A binder for this site on GFA, the glutathione-dependent formaldehyde-activating enzyme of Pseudomonadota, has to reconcile several kinds of chemistry. The surface combines a strand with available backbone hydrogen-bonding groups, a patch of aromatic and aliphatic side chains, and charged residues of both signs that are costly to remove from water. All structures and binding outcomes described here are computed, not measured.

The target sequence is: MTILKGSCHCGNIQFEVHTGLRDIVKCNCSLCSRKNALMAQAEPEEFVLVSGEDSLGLYQWNTGVARHYFCKNCGIYTHHWRRSKPCFAYNVACIEGVDKDNITEFTQVDGRSFSVTKED

The starting design, an 84-residue minibinder, is: GGGGSPEEKERAVEEGKRELVAVFGRKYSPDEIERILRKLVRKYSPKIVLKAVRRRIELPRQRLPLSIALEALARFYAYKARRQ

Folding the sequences together gives this model.
């Protein structure tokens, strides 16, 4: 059984993912282009916040559908919840022992194509 | 189930509340737990809500806010049920 350990930078937020890295995506929408993160996916049973719930910041924009979480202390974006797809996505750069620069297999998701306006 | 009759929804809320209070009563009041469950049975069948409750209890290290964790599980189970 694979258990990945993740954290923000300051360590306040600690989480585990009870599966291997899968369905890694990079989205080009306006928010995702700024956070510049590779996001992997986990089912709700597989994503466990171990500590730091009081340090979770929530950001919502546009329709307020997605819930974006970050550490209020150090600012690191850790995960988000999508209402249209019942899964968590988490920031691969937060995972211990993973060098995101060595990840070569990921899907580019055209978030601009799913918005009201197309953007590069 | 028959659209989750009012009686079935009430039973699920009472049963789920009893189970969640036994585990999480030190952090969440019974009234807060009841409010969460009533919100869930409006959106999901009683069977799915109770499945989410029991699964949440099996993750004792999960520190996500209770409402967030339960909603995530319930929505996931509802999604899987529709795909079958």
């Amino acid at each position: 059984m694979t258990i990945l350990k993740g954290s923000c930078h300051c360590g306040n937020i600690q989480f585990e993912v009870h599966t291997g890295l899968r369905d890694i995506v990079k989205c080009n929408c306006s928010l995702c282009s700024r956070k510049n993160a590779l996001m992997a996916q986990a089912e709700p049973e597989e994503f466990v916040l171990v500590s730091g719930e009081d340090s979770l910041g929530l950001y919502q924009w546009n329709t307020g559908v997605a819930r974006h979480y970050f550490c209020k202390n150090c600012g690191i974006y850790t995960h988000h919840w999508r209402r249209s797809k019942p899964c968590f996505a988490y920031n691969v750069a937060c995972i211990e022992g993973v060098d995101k620069d060595n990840i070569t297999e990921f899907t580019q998701v055209d978030g601009r194509s799913f918005s009201v306006t197309k953007e590069d | 189930g028959g659209g989750g009759s009012p009686e079935e929804k009430e039973r699920a809320v009472e049963e789920g509340k009893r189970e969640l209070v036994a585990v999480f009563g030190r952090k969440y009041s019974p009234d807060e737990i009841e409010r969460i469950l009533r919100k869930l049975v409006r959106k999901y069948s009683p069977k799915i809500v109770l499945k989410a409750v029991r699964r949440r209890i099996e993750l004792p290290r999960q520190r996500l806010p209770l409402s967030i964790a339960l909603e995530a599980l319930a929505r996931f189970y509802a999604y899987k049920a529709r795909r079958q």

In the starting model, the binder's loop residues 61 to 64 run beside the target strand containing F47 to V50, while its fourth helix lies across the target's P44, W81, P86 and F88. Each new design makes two swaps in the working design, meaning the best so far, and is compared with it.

The first design, R63E in the loop with L73A in helix 4, is computed to be strongly unfavorable. The binder's R63 pairs backbone to backbone with the target's L49 and forms a salt bridge with its E53, while L73 rests on the target's P44 and E45. The variant cannot be placed reliably, so charge repulsion from E53 and lost nonpolar contact are only plausible causes. The starting design stays.

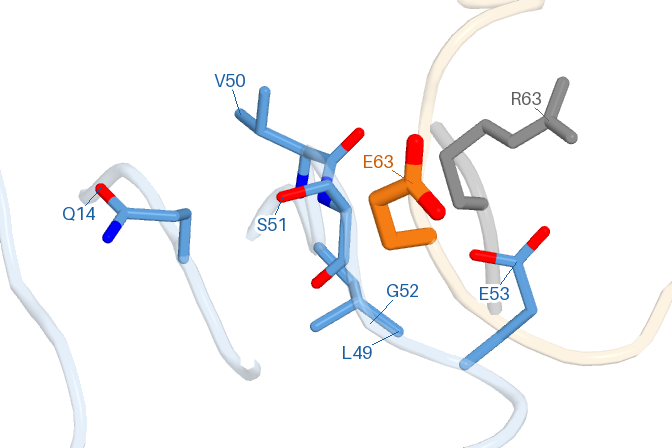
R63E laid onto the earlier pose near target L49, V50 and E53, with the old side chain gray, the new one orange and target residues blue. Dashes in these pictures mark polar contacts in a single prediction; the text counts only contacts that most of the models share.

Pairing L59N in the loop with I68T in helix 4 is computed to be favorable. Position 59 stays peripheral, grazing the target's V48 instead of E45. Where I68 leaned on the target's R67, threonine lightly touches R67 and Y69. Polar side chains may suit these surroundings better than hydrocarbon, although neither swap can be credited alone. Both enter the working design.

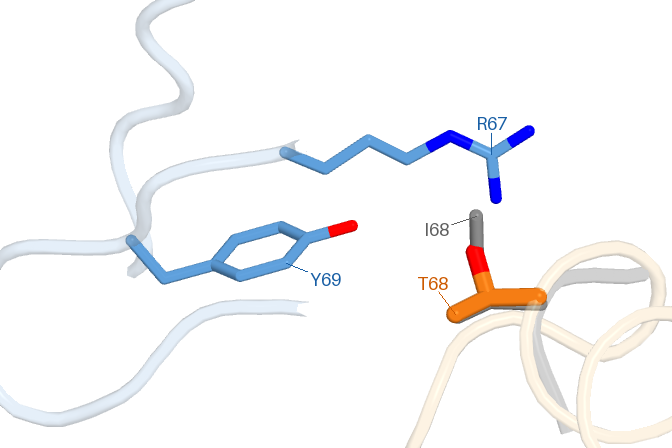
I68T beside target R67 and Y69.

F76V and Y79L, both in helix 4, are computed to be unfavorable and are dropped. The ring of F76 spans the target's E43, P44 and P86, whereas valine reaches only P44. Leucine at 79 keeps the tyrosine's contact with P86, but the binder's L73 and Y77 lose their packing against the target, suggesting that the helix sits less snugly.

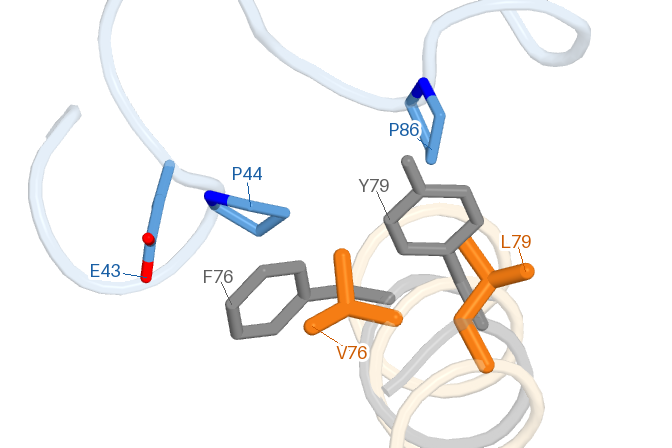
F76V and Y79L with target E43, P44 and P86.

The loop swaps Q62Y and L64W give a strongly unfavorable computed result. In the working design, Q62 hydrogen bonds to the backbone of the target's F47 and L49, and L64 nestles among those residues and F88. No dependable pose emerges for the variant. Tyrosine cannot reproduce an amide's hydrogen bonding, and tryptophan may be too large for the leucine's place.

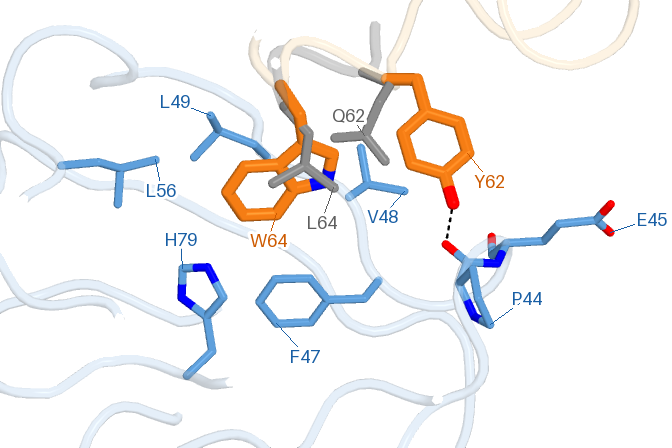
Q62Y and L64W near target F47, V48 and L49.

Placing two methionines in the loop, Q62M and R63M, is also computed to be strongly unfavorable. The binder shifts, and both positions give up their hydrogen bonds to the target strand. M62 only brushes the target's P44 and F88, while M63 lies against its E53, L56 and Y69. The binder's R61 trades a salt bridge with target E16 for one with E53, but the new contacts apparently do not replace the original strand pairing.

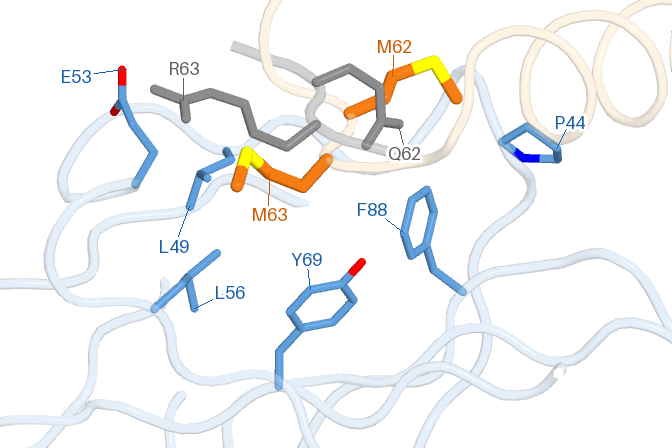
Q62M and R63M, with the old binder laid onto the new pose, near target L49, E53, Y69 and F88.

For R63W in the loop with F76L in helix 4, the computed outcome is strongly unfavorable. The swaps remove an arginine lying along the target's L49 and V50 and a ring covering its E43, P44 and P86. A rigid indole may fit poorly beside the strand, but the variant's pose is too uncertain to show this.

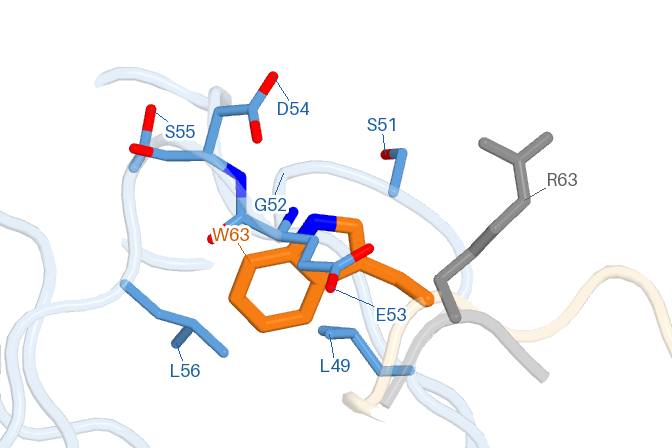
R63W laid onto the earlier pose near target L49, E53 and L56.

The neighboring helix 4 swaps R75F and F76W are computed to be favorable. R75 lay on the target's W81 and P86 and hydrogen bonded to the backbone of its R82 and R83; phenylalanine instead rests against target R83, S84 and C87. W76 keeps contact with the target's E43 and P44, and the binder's P65 settles onto target L56 and Y69. Broad rings may cover these loops well enough to offset the lost hydrogen bonds. Both swaps are carried forward.

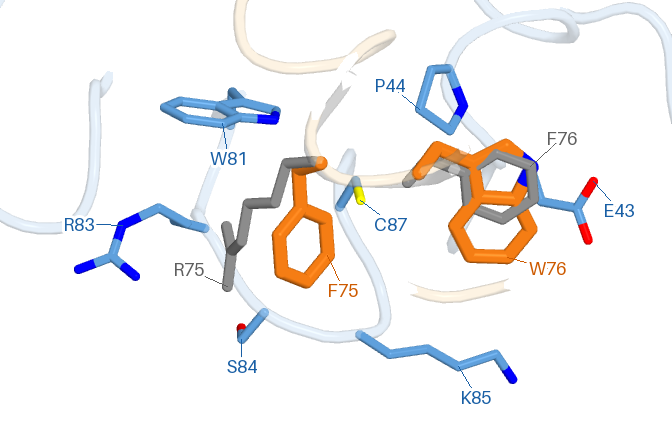
R75F and F76W against target E43, P44, R83, S84 and C87.

Q62N in the loop with A72D in helix 4 is computed to be roughly neutral, leaving the working design unchanged. Asparagine preserves the hydrogen bonds to the target's F47 and L49, so a shorter amide seems adequate. Aspartate gives up alanine's packing on target P44 and F88 but gains a salt bridge with R67 and a hydrogen bond to W81, which may repay the cost of burying a charge.

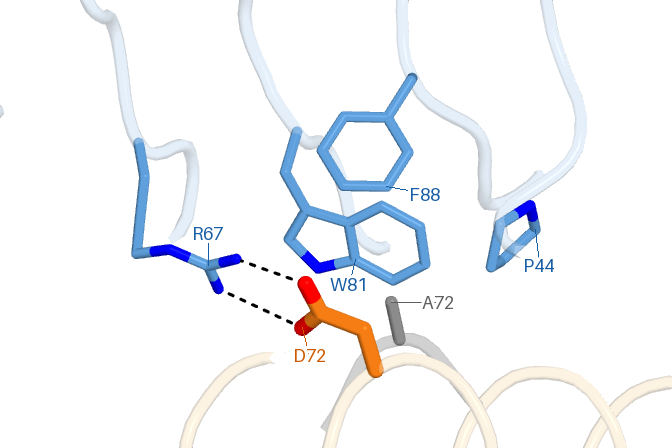
A72D among target P44, R67, W81 and F88.

The computation is unfavorable for R55N in helix 3 with Y79Q in helix 4. Asparagine cannot maintain R55's salt bridge to the target's E45, and the binder's Y77 also loses its hydrogen bond to that glutamate. Glutamine at 79 leaves the target's K85, on which the tyrosine rested. Either loss could explain the result.

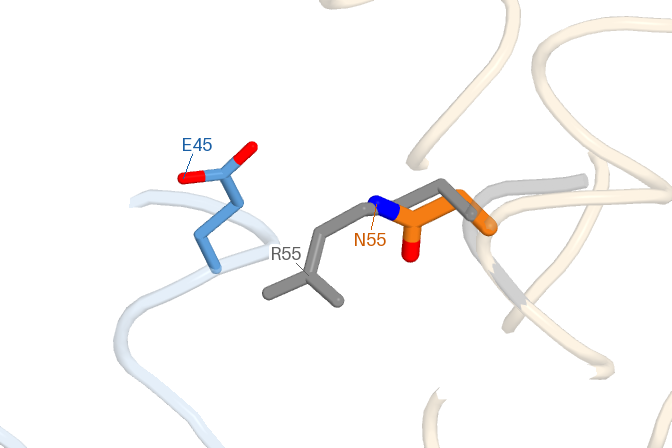
R55N beside target E45.

Within helix 4, A72F and W76F together are computed to be strongly unfavorable. A72 fits against the target's P44, W81 and F88, whereas phenylalanine meets Y69 and W81. The binder's L64 loses target F88, and its P65 loses target L56 and Y69. Because F76 still touches the target's E43 and P44, the likelier problem is bulk at 72 prying the loop away.

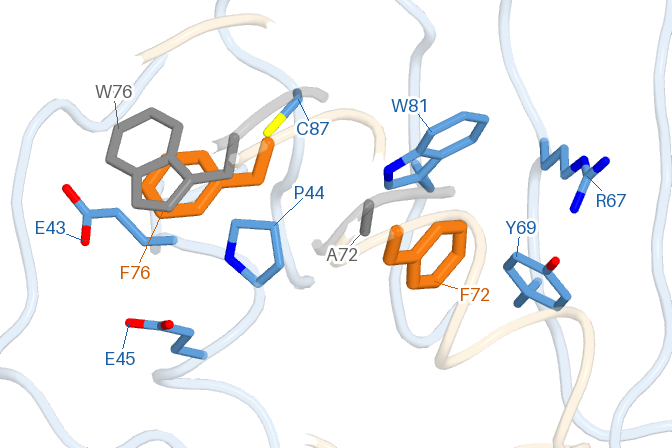
A72F and W76F with target E43, P44, Y69 and W81.

A72M with Y79S, in the same helix, is computed to be highly unfavorable as well. Methionine retains alanine's target neighbors, yet the binder's L64 and P65 lose the same contacts as with phenylalanine, again suggesting limited room. Serine at 79 also forfeits contact with the target's K85, so the penalty may be shared.

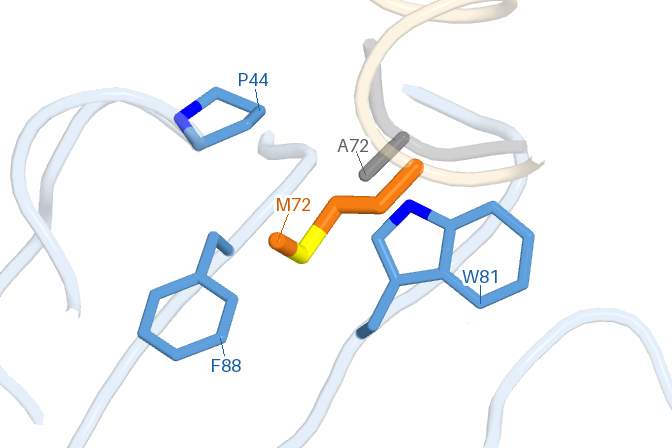
A72M against target P44, W81 and F88.

Combining K27A in helix 1 with L73V in helix 4 is computed to be strongly unfavorable. Alanine removes the salt bridge from K27 to the target's E53. L73 only skims the target's P44 and E45, and valine skims P44 alone. The lost charge pair is the more visible cause, though valine's branching near the backbone also suits helices poorly.

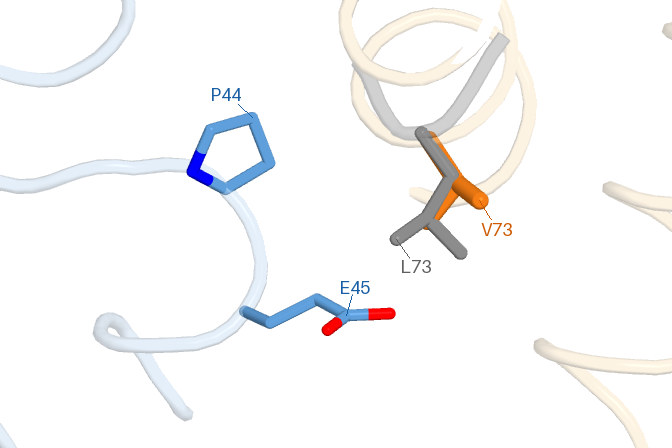
L73V near target P44 and E45.

A design carrying R63Y in the loop and Y77N in helix 4 is computed to be very unfavorable. It replaces the arginine that pairs with the target's L49 and E53, along with the tyrosine that hydrogen bonds to target E45. No trustworthy pose results. Acidic, aliphatic and aromatic replacements at 63 have now all accompanied a shifted or uncertain pose, which implicates the arginine even though it never changes alone.

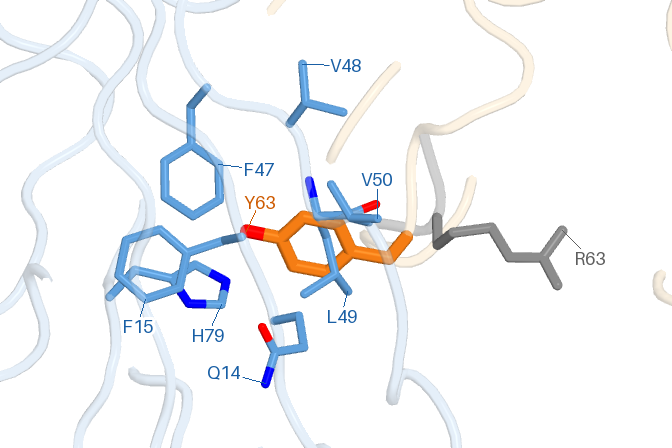
R63Y laid onto the earlier pose near target V48, L49 and V50.

E19R in helix 1 and L64M in the loop are computed to be favorable. Position 19 has no lasting contact with the target before or after. Methionine keeps leucine's contacts with the target's F47 and F88 and reaches H79 in place of L49, while the binder's Y77 regains packing on target E45. A flexible, unbranched chain may fit this aromatic recess better, although an indirect effect of E19R remains possible. The working design takes both swaps.

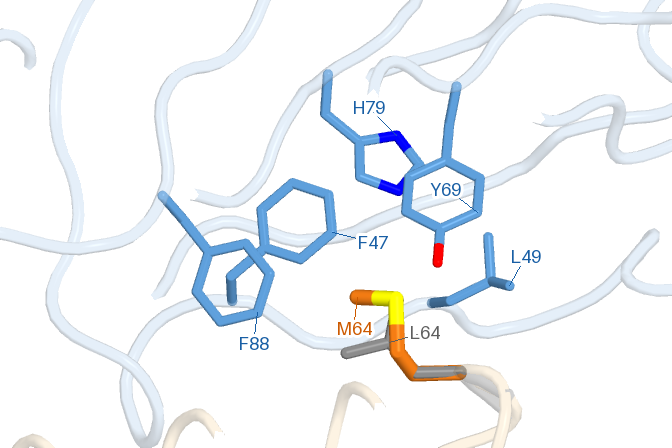
L64M among target F47, L49, H79 and F88.

Introducing tyrosines into helix 4 through T68Y and W76Y is computed to be strongly unfavorable. By this stage T68 hydrogen bonds to the target's R67 and Y69 and lies against W81 and F88. Tyrosine keeps the aromatic packing but loses those hydrogen bonds. Y76 retains the target's E43 and P44 and adds E45, so the contacts point more toward position 68.

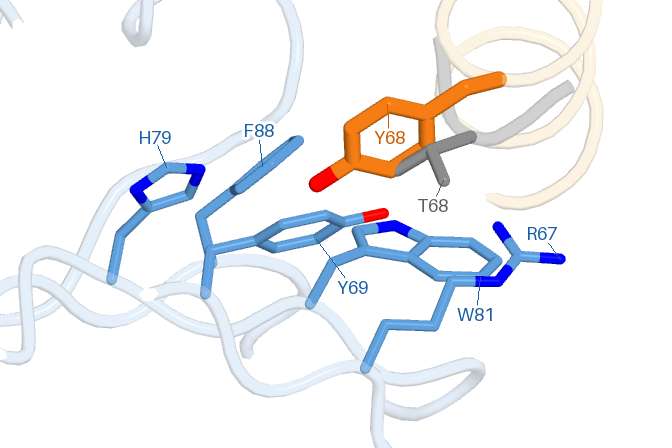
T68Y with target R67, Y69, W81 and F88.

With K27I in helix 1 and M64F in the loop, the computed effect is strongly unfavorable. Isoleucine abolishes the salt bridge to the target's E53. Phenylalanine adds target L49, L56 and Y69 to methionine's contacts, but the binder's P65 loses L56, and its T68 loses the hydrogen bond to Y69 and packing on target W81. The ring seems to gain contact at its neighbors' expense.

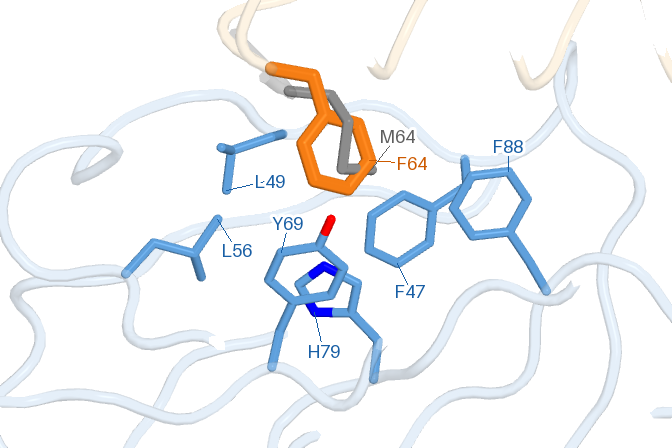
M64F among target F47, L49, L56, Y69, H79 and F88.

The helix 4 pair L73V and Y79Q is computed to be strongly unfavorable. Their own contacts explain little, since valine still grazes the target's P44 and glutamine here stays on its K85. However, the binder's Y77 loses both its hydrogen bond and its packing with target E45, perhaps reflecting a disturbed helix. Neither swap is kept.

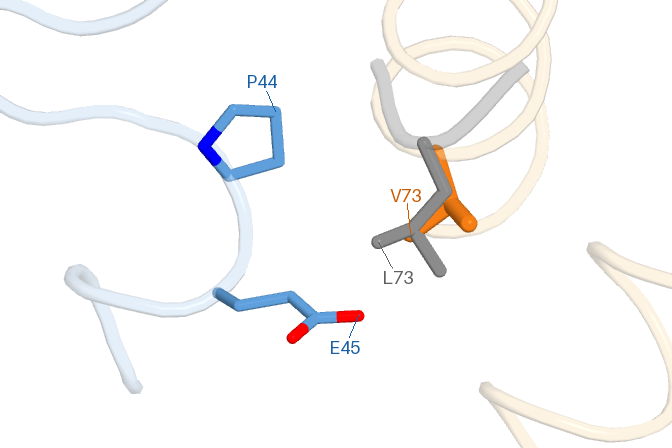
L73V beside target P44 and E45.

The best design overall carries E19R, L59N, L64M, I68T, R75F and F76W. It has a confidently predicted interface and is computed to be far more favorable than the start.

Its sequence is: GGGGSPEEKERAVEEGKRRLVAVFGRKYSPDEIERILRKLVRKYSPKIVLKAVRRRIENPRQRMPLSTALEALAFWYAYKARRQ

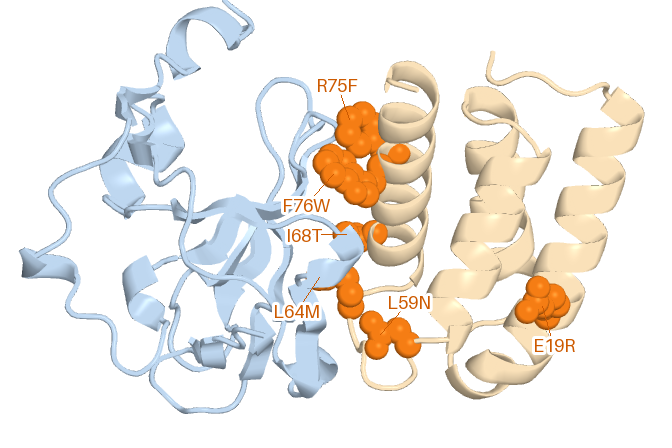
The final complex, with the target pale blue, the binder pale orange and side chains that differ from the start shown as orange spheres.

Against this target, the predictions favor a loop paired with the exposed strand and a helix seated closely beside it. In the binder's loop, that means an amide at 62 for the backbone of target F47 and L49, arginine at 63 along target L49 and V50, and a flexible hydrophobic residue such as methionine at 64 among target F47, H79 and F88. In the helix, they favor a small hydrogen-bonding residue at 68, a compact one at 72, leucine at 73, phenylalanine and tryptophan at 75 and 76, and tyrosine at 79. Around this core, the binder's K27 should pair with target E53, and its R55 and Y77 with target E45.

Because the swaps come in pairs, these preferences are inferences. The predictions argue against replacing the binder's R63, putting large rings at 64, 68 or 72, lengthening 72 to methionine, shrinking 73 or 76, and leaving the target's glutamates without partners. Extra bulk appears useful only where it lets neighboring residues keep the loop and helix in place.